# Varying an antibody Fv against a Clostridium FeS cluster biogenesis protein

The target was an FeS cluster biogenesis domain-containing protein from Clostridium.

Target sequence: MEITITEKALKYLKKHKPLSIIIYGIPNETSAGCSCGGNAKKYYIPSIQMEFTNKERSQYKEFYCNDYKILISNNIDIEKNDKIIIDLEKIFFSEKLIVSGIKIKMG

Starting Fv, numbered sequentially along each chain: VH: EVQLVESGGGLVQPGGSLRLSCAASGFTFSLKRIHWVRQAPGKGLEWVASILAFLESTSYADSVKGRFTISADTSKNTAYLQMNSLRAEDTAVYYCARLDYSYSPDGPSGGRFSYWGQGTLVTVSS VL: DIQMTQSPSSLSASVGDRVTITCRASQSIGYNLAWYQQKPGKAPKLLIYSATSLQSGVPSRFSGSRSGTDFTLTISSLQPEDFATYYCQQNSNPATATFGQGTKVEIK

Here is the predicted structure of the unmutated complex.
Amino acid sequence: MEITITEKALKYLKKHKPLSIIIYGIPNETSAGCSCGGNAKKYYIPSIQMEFTNKERSQYKEFYCNDYKILISNNIDIEKNDKIIIDLEKIFFSEKLIVSGIKIKMG
Amino acid sequence: EVQLVESGGGLVQPGGSLRLSCAASGFTFSLKRIHWVRQAPGKGLEWVASILAFLESTSYADSVKGRFTISADTSKNTAYLQMNSLRAEDTAVYYCARLDYSYSPDGPSGGRFSYWGQGTLVTVSS
Amino acid sequence: DIQMTQSPSSLSASVGDRVTITCRASQSIGYNLAWYQQKPGKAPKLLIYSATSLQSGVPSRFSGSRSGTDFTLTISSLQPEDFATYYCQQNSNPATATFGQGTKVEIK
Repeated sequence: MEITITEKALKYLKKHKPLSIIIYGIPNETSAGCSCGGNAKKYYIPSIQMEFTNKERSQYKEFYCNDYKILISNNIDIEKNDKIIIDLEKIFFSEKLIVSGIKIKMG
Repeated sequence: EVQLVESGGGLVQPGGSLRLSCAASGFTFSLKRIHWVRQAPGKGLEWVASILAFLESTSYADSVKGRFTISADTSKNTAYLQMNSLRAEDTAVYYCARLDYSYSPDGPSGGRFSYWGQGTLVTVSS
Repeated sequence: DIQMTQSPSSLSASVGDRVTITCRASQSIGYNLAWYQQKPGKAPKLLIYSATSLQSGVPSRFSGSRSGTDFTLTISSLQPEDFATYYCQQNSNPATATFGQGTKVEIK
């Protein structure tokens, strides 16, 4: 398992100075009638945000990368071979943290 | 390969000043937190100070706060420990070490010092 | 401030003995504890990280365990090269570190 913050994301975090970075799951569903004969499957889409207040530790796994506290929600499954990358996406005039390297599990 | 080399130790009178250097190679210097750890003769390890150059983030032990200043020059891949108002109890071998992490899906990060320099001796004596 | 209380301060043992060294943290640090070996005139050498994980290249006779805020380094069968001083260290905050007082393991 690895966690990496790209140079673009590090510069962004230095500018905004969050207390932590939170990776959490957004609940979602497949459409009924896909491959499973009418039963929707529930899953979590990994998402990321900066956090400027203290968070309760019981709902999160705590990690550190480049001095940043990274809190990963317990509803996110992490595997030994996952290479988690925290990056910055720029669309027009907007900047947004993104996360990759976490497998989405259907079921 | 990761290397850390301390230099600048020597004999100095109480109240004097000395600057130690920790020259680093084999990694992106500004992105790793560098710690100074000292050991008085016949005594245990004592944490002194640390810096993460990219964030300009510094921290100090209470015993040295106000007297010691940690800094870095990223163009030379070198951390510095400026020691002022030196006292006899500052006599020690000074090590620099790099903080590393291991990650596991089941638990929190494990911070550790995998890489140490050889140390440089500072003697504060009248 | 997190204090690390290490015991014993010294012990005498023979080759082949099982040796146990303990550290207690003054508050919860999770698994954020490392063990180091130091020989005279040398820098400390990492043995165990994350309380229980063996560093690459370290003999398997070394092991670490955790029970709450109590941590143990065990040498299952002491070898001549294991006579040294051992330190525990925590850094649940990456900006700082705290070492135990050390345990000197001497030949009996």

Binding was never measured; every structure and effect described here came from computational prediction.

## Heavy proline 108 to glycine and light threonine 96 to tyrosine

This variant was predicted to bind more tightly than the starting design. Heavy Pro108, in CDR-H3, had only grazed target Glu62, whereas glycine made a backbone-to-backbone hydrogen bond with it. Glycine has the amide hydrogen and flexibility that proline lacks, which may have helped the loop meet this strand. Heavy Leu52 also gained packing against target Asn66. Neither light residue 96 touched the target steadily, though that swap may have contributed indirectly. The variant became the incumbent, the design to beat.

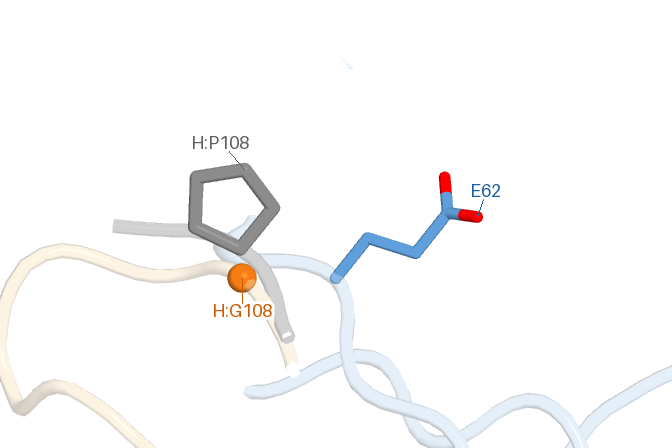
Heavy proline 108 to glycine beside target Glu62, with the old side chain gray, the new one orange and target residues blue. These views use one predicted model apiece and draw its polar contacts as dashes; the text follows the consensus of the predictions, so the two can differ.

## Heavy serine 57 to arginine, heavy proline 105 to valine and light proline 94 to arginine

In the modelled complex, these swaps reduced affinity. Heavy Arg57 replaced serine's hydrogen bond to target Asp67 with a salt bridge, and light Arg94 still rested on target Tyr64. Heavy Val105 kept proline's contacts with target Ile78, Glu79 and Lys80 but lost Met1. Removing two prolines may have loosened the loops more than a salt bridge could repay. The incumbent stayed.

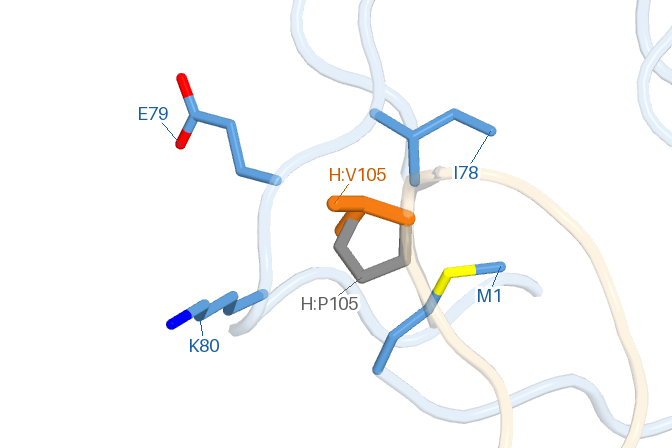
Heavy proline 105 to valine with target Met1, Ile78, Glu79 and Lys80.

## Heavy leucine 52 to asparagine, phenylalanine 54 to tyrosine and proline 105 to aspartate

This variant was expected to bind far less strongly and was dropped. In CDR-H2, Asn52 gained a hydrogen bond to target Asp67 but left Asn66, while Tyr54 added one to the backbone of target Lys11. Heavy Asp105 abandoned the target's Met1 and Ile78–Lys80 patch, making only a backbone hydrogen bond to Lys61. A charged side chain plausibly suited that partly greasy patch poorly.

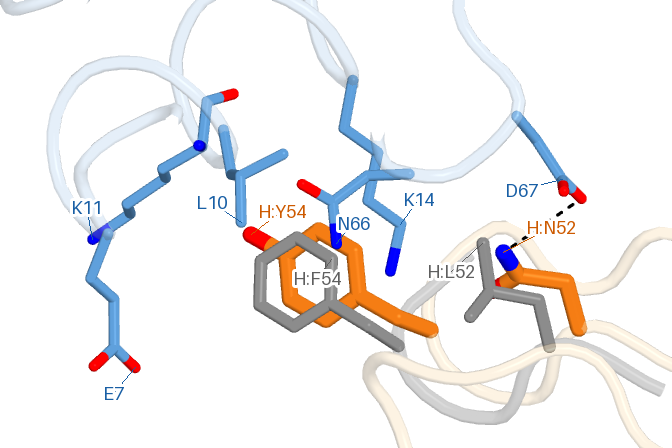
Heavy phenylalanine 54 to tyrosine and leucine 52 to asparagine near target Leu10, Lys11, Lys14, Asn66 and Asp67.

## Heavy serine 57 to aspartate and tyrosine 103 to proline

This form had a much weaker predicted grip, and no reliable placement on the target emerged. In the incumbent, which stayed, heavy Tyr103 lay against target Met1, Glu2, Ile3, Phe63 and Tyr64, and hydrogen-bonded to the Tyr64 backbone. Proline offers neither that reach nor a hydroxyl. Heavy Asp57 may also have repelled target Asp67.

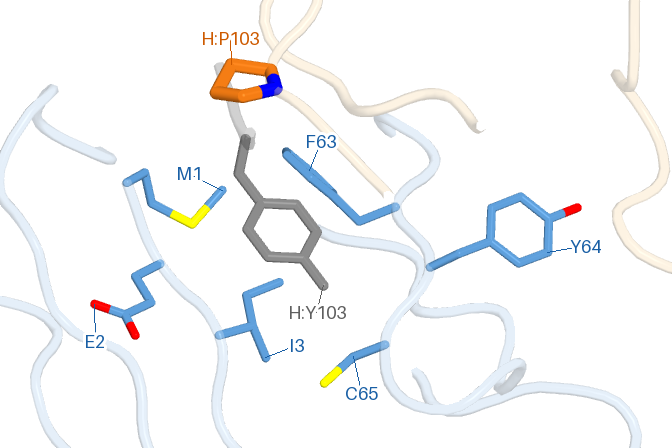
Heavy tyrosine 103 to proline with target Met1, Glu2, Ile3, Phe63 and Tyr64.

## Heavy leucine 55 to glycine and glycine 108 to arginine

These swaps severely impaired predicted binding, left the docking uncertain and were discarded. Glycine removed the heavy Leu55 side chain that had nestled against target Lys14 and Tyr68. Heavy Arg108 may have crowded the place where glycine's backbone met target Glu62.

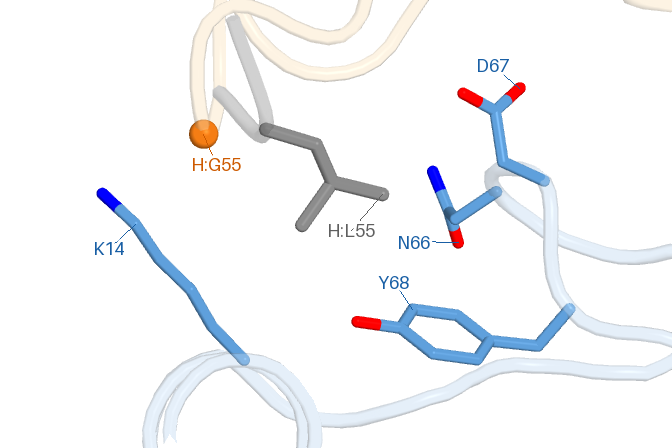
Heavy leucine 55 to glycine near target Lys14 and Tyr68.

## Heavy tyrosine 103 to phenylalanine and serine 109 to proline

This pair yielded a binder predicted to hold far less firmly than the incumbent, with no trustworthy pose. Both original side chains had hydrogen-bonded to the backbone of target Tyr64. Each swap removed a hydroxyl, probably unfastening CDR-H3 from that strand. Neither was kept.

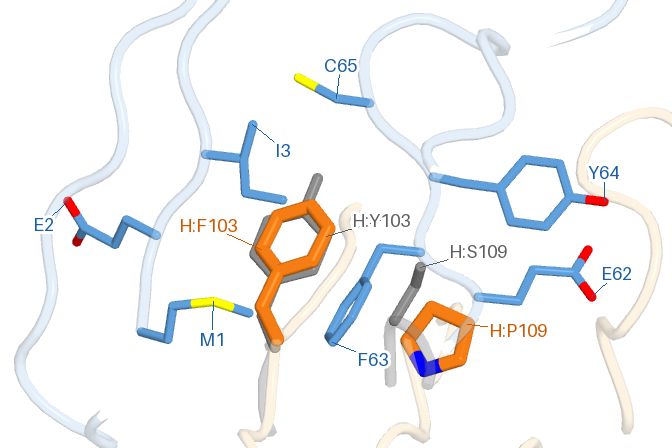
Heavy tyrosine 103 to phenylalanine and serine 109 to proline near target Glu62, Phe63 and Tyr64.

## Heavy leucine 52 to asparagine, heavy tyrosine 103 to proline and light glycine 30 to serine

This variant was predicted to bind much less tightly and could not be placed with confidence. Light Gly30 had made no lasting target contact. The likelier causes were the loss of heavy Tyr103's ring and hydroxyl, and of heavy Leu52's packing on target Asn66 and Asp67. The incumbent stood.

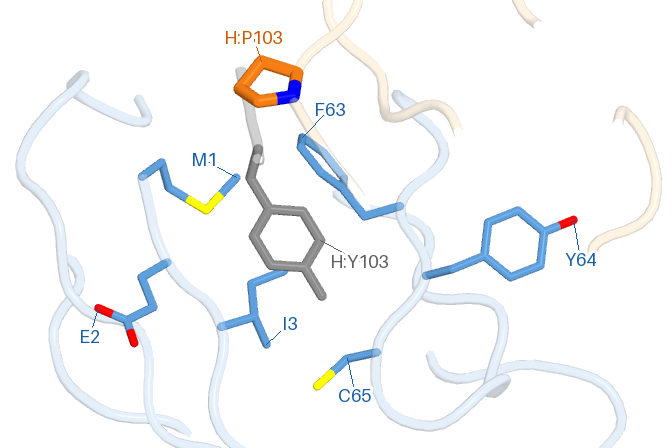
Heavy tyrosine 103 to proline beside target Met1, Ile3, Phe63 and Tyr64.

## Heavy phenylalanine 54 to tryptophan, heavy serine 57 to lysine and light asparagine 93 to glycine

Together, these swaps enhanced computed affinity. Heavy Trp54 kept phenylalanine's packing on target Leu10 and Lys11 and its backbone hydrogen bond to Lys14, and now packed against Lys14 too. A broad ring can cover the hydrocarbon stems of lysines, which may have suited this helix.

Heavy Lys57 gave up serine's hydrogen bond and only brushed target Asp67, and heavy Leu52 lost target Asn66. Light Gly93 came into faint contact with target Tyr64, while neighboring light Pro94 gained Asp67. No swap could be credited alone, and all three entered the new incumbent.

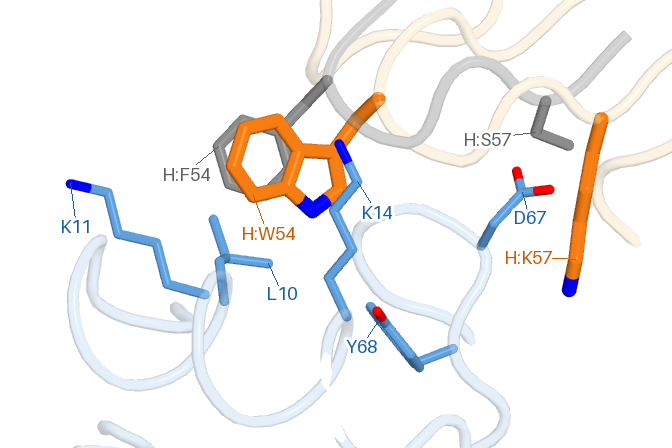
Heavy phenylalanine 54 to tryptophan and serine 57 to lysine with target Leu10, Lys11, Lys14 and Asp67.

## Heavy tyrosine 103 to arginine, serine 104 to tyrosine and proline 105 to valine

This variant was expected to bind far more weakly and was set aside. Heavy Arg103 formed a salt bridge with target Glu2 and kept Met1, but lost Ile3, Phe63 and Tyr64. Heavy Tyr104 reached target Lys80, while heavy Val105 merely skimmed Lys61 and Ile78. Heavy Ser109's hydrogen bond to target Tyr64 vanished too. The charge pair apparently could not replace the aromatic fit.

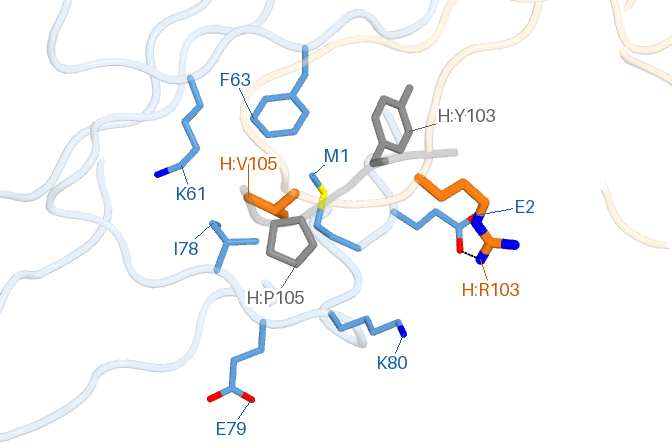
Heavy tyrosine 103 to arginine and proline 105 to valine near target Met1, Glu2, Phe63, Ile78 and Lys80.

## Heavy leucine 31 to proline, heavy arginine 33 to lysine and light glycine 93 to lysine

This form gripped much less tightly in the prediction, so the incumbent remained. In CDR-H1, Pro31 kept the backbone hydrogen bond to target Asn66 but lost leucine's contact with Leu10. Heavy Lys33 preserved the salt bridge to target Asp67, and light Lys93 lost a faint touch on Tyr64. Such modest contact changes did not readily explain so large a drop.

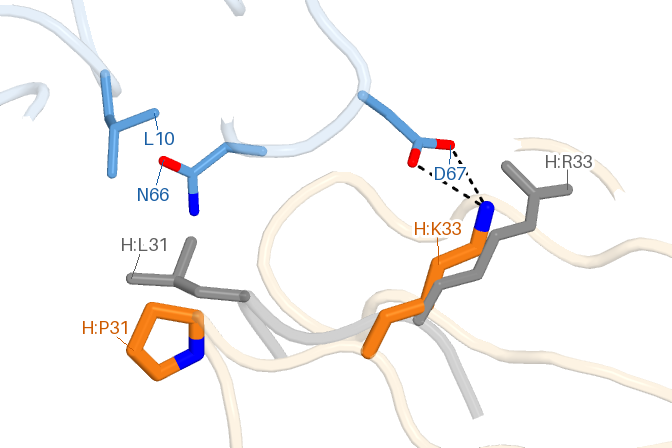
Heavy leucine 31 to proline and arginine 33 to lysine with target Leu10, Asn66 and Asp67.

## Heavy tyrosine 101 to phenylalanine, tyrosine 103 to phenylalanine and serine 104 to threonine

These conservative swaps greatly impaired modelled binding and were not kept. Heavy Phe101 still leaned on target Tyr64, but heavy Phe103 lost the backbone hydrogen bond and touched only Met1 and Phe63. Heavy Thr104 made no steady contact, and heavy Pro105 left target Met1, Ile78 and Glu79, although heavy Ser109 gained contacts with Glu62 and Phe63. Tyr103's hydroxyl may have been positioning the whole loop.

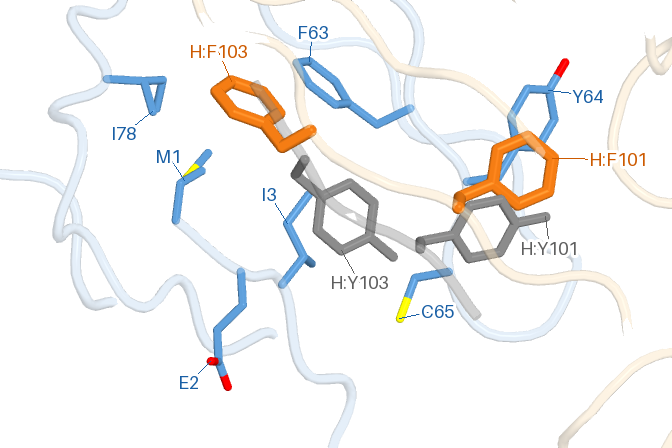
Heavy tyrosines 101 and 103 to phenylalanine near target Met1, Phe63, Tyr64 and Ile78.

## Heavy tyrosine 101 to glycine, tyrosine 103 to threonine and serine 104 to methionine

The resulting binder had a far looser predicted hold than the incumbent, and no dependable pose. Both heavy tyrosines that had packed against target Tyr64 were gone, and the smaller replacements presumably could not fill their space. The variant was dropped.

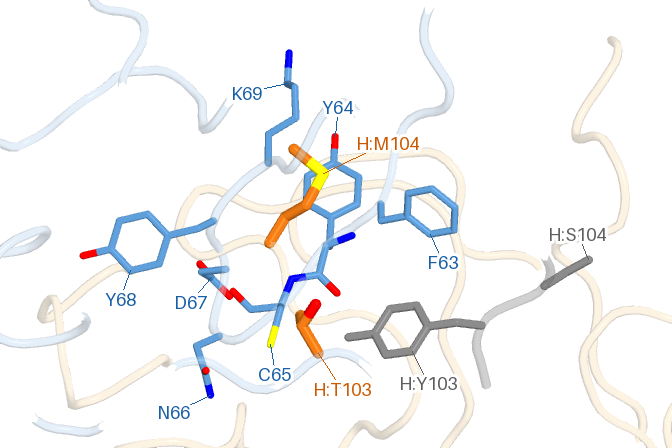
Heavy tyrosine 103 to threonine and serine 104 to methionine, laid onto the earlier design's pose, near target Phe63 to Lys69.

## Heavy leucine 55 to glycine, tyrosine 103 to glutamate and serine 104 to phenylalanine

This variant was predicted to bind far less tightly, with its position unresolved, and was discarded. It stripped packing from two regions: heavy Leu55 from target Lys14 and Tyr68, and heavy Tyr103 from around target Phe63. The new glutamate may also have been unwelcome near target Glu2.

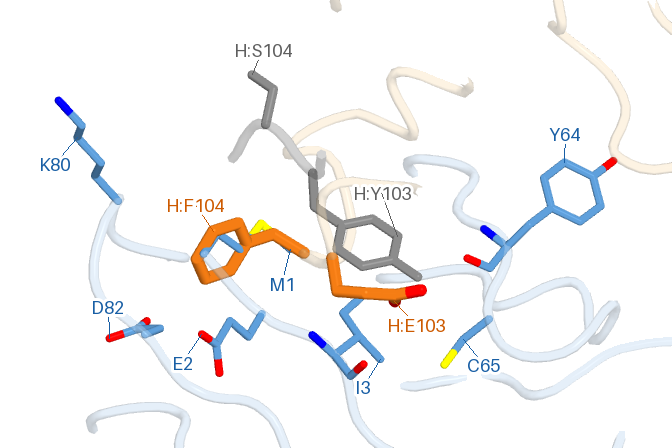
Heavy tyrosine 103 to glutamate and serine 104 to phenylalanine, laid onto the earlier design's pose, near target Met1, Glu2, Ile3 and Tyr64.

## Heavy leucine 31 to aspartate, tyrosine 103 to proline and proline 105 to valine

These swaps sharply reduced computed affinity, and the binder docked differently. Heavy Asp31 paired with target Lys96, heavy Pro103 lay against target Ile22, Tyr24, Gln49 and Arg57, and heavy Val105 grazed target Gln59. The move probably reflected lost anchors at the original site more than a good alternative. The incumbent stayed.

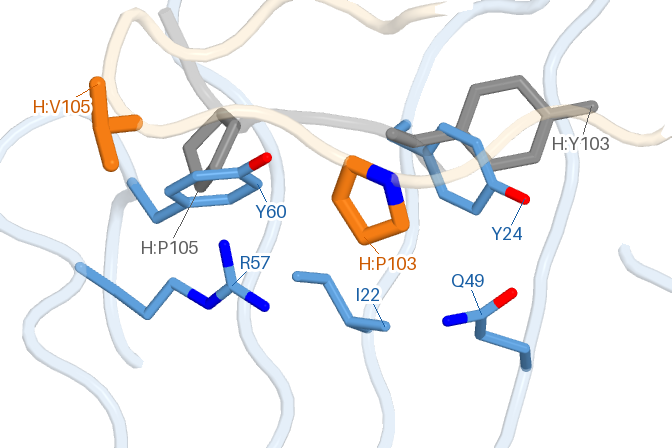
Heavy tyrosine 103 to proline and proline 105 to valine, with the old binder laid onto the new pose, near target Ile22, Tyr24, Gln49 and Arg57.

## Heavy aspartate 106 to tyrosine, heavy glycine 107 to leucine and light tyrosine 31 to asparagine

This variant was expected to bind more strongly and became the incumbent. Heavy Asp106 had brushed target Lys61, and heavy Gly107 both Lys61 and Phe63. None of the new residues touched the target steadily, and heavy Pro105 lost target Glu79. The contacts did not explain the gain, though a change in loop shape was possible.

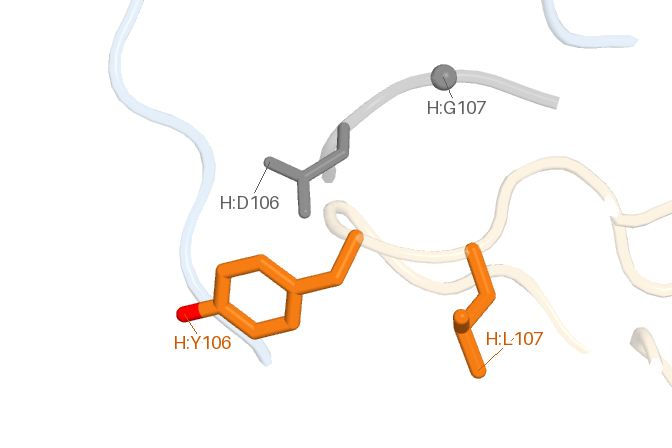
Heavy glycine 107 to leucine and aspartate 106 to tyrosine, with the old binder laid onto the new pose and no target residue close enough to draw.

## The final design and what the target favors

That last incumbent was the best overall, with a confidently modelled interface and far better predicted binding than the start. It carried heavy Trp54, Lys57, Tyr106, Leu107 and Gly108, and light Asn31, Gly93 and Tyr96.

Final sequence: VH: EVQLVESGGGLVQPGGSLRLSCAASGFTFSLKRIHWVRQAPGKGLEWVASILAWLEKTSYADSVKGRFTISADTSKNTAYLQMNSLRAEDTAVYYCARLDYSYSPYLGSGGRFSYWGQGTLVTVSS VL: DIQMTQSPSSLSASVGDRVTITCRASQSIGNNLAWYQQKPGKAPKLLIYSATSLQSGVPSRFSGSRSGTDFTLTISSLQPEDFATYYCQQNSGPAYATFGQGTKVEIK

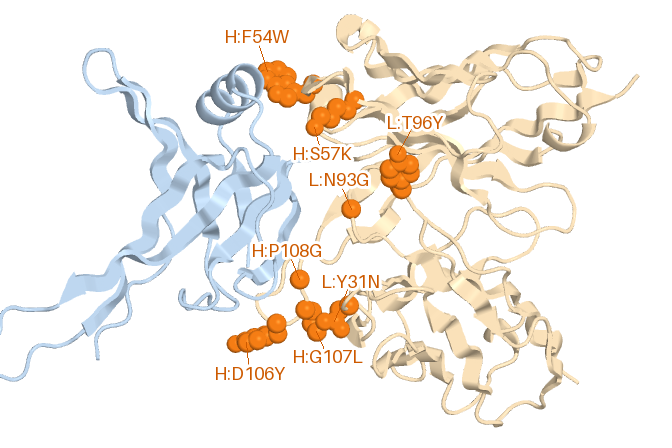
The final complex, with the target pale blue, the binder pale orange and side chains that differ from the start as orange spheres.

Every variant combined swaps, so preferences at single positions remain inferences. Around target Phe63 and Tyr64, the predictions favored heavy Tyr103, with its ring packed and its hydroxyl bonded to the backbone. Heavy Ser109 offered that backbone another hydroxyl, heavy Tyr101 and light Pro94 packed on Tyr64, and compact heavy Pro105 covered target Met1, Ile78 and Lys80. Flexible glycine appeared to suit heavy 108.

Along the target's Leu10–Lys14 helix and nearby Tyr68, the predictions favored hydrophobic bulk: heavy Leu31, Trp54 and Leu55. Target Asp67 was met by a positive charge from heavy Arg33 and packing from heavy Leu52.

The predictions disfavored every variant that replaced heavy Tyr103, even with phenylalanine, or heavy Pro105, or that cut heavy Leu55 to glycine. They also argued against trading close packing for new salt bridges or hydrogen bonds.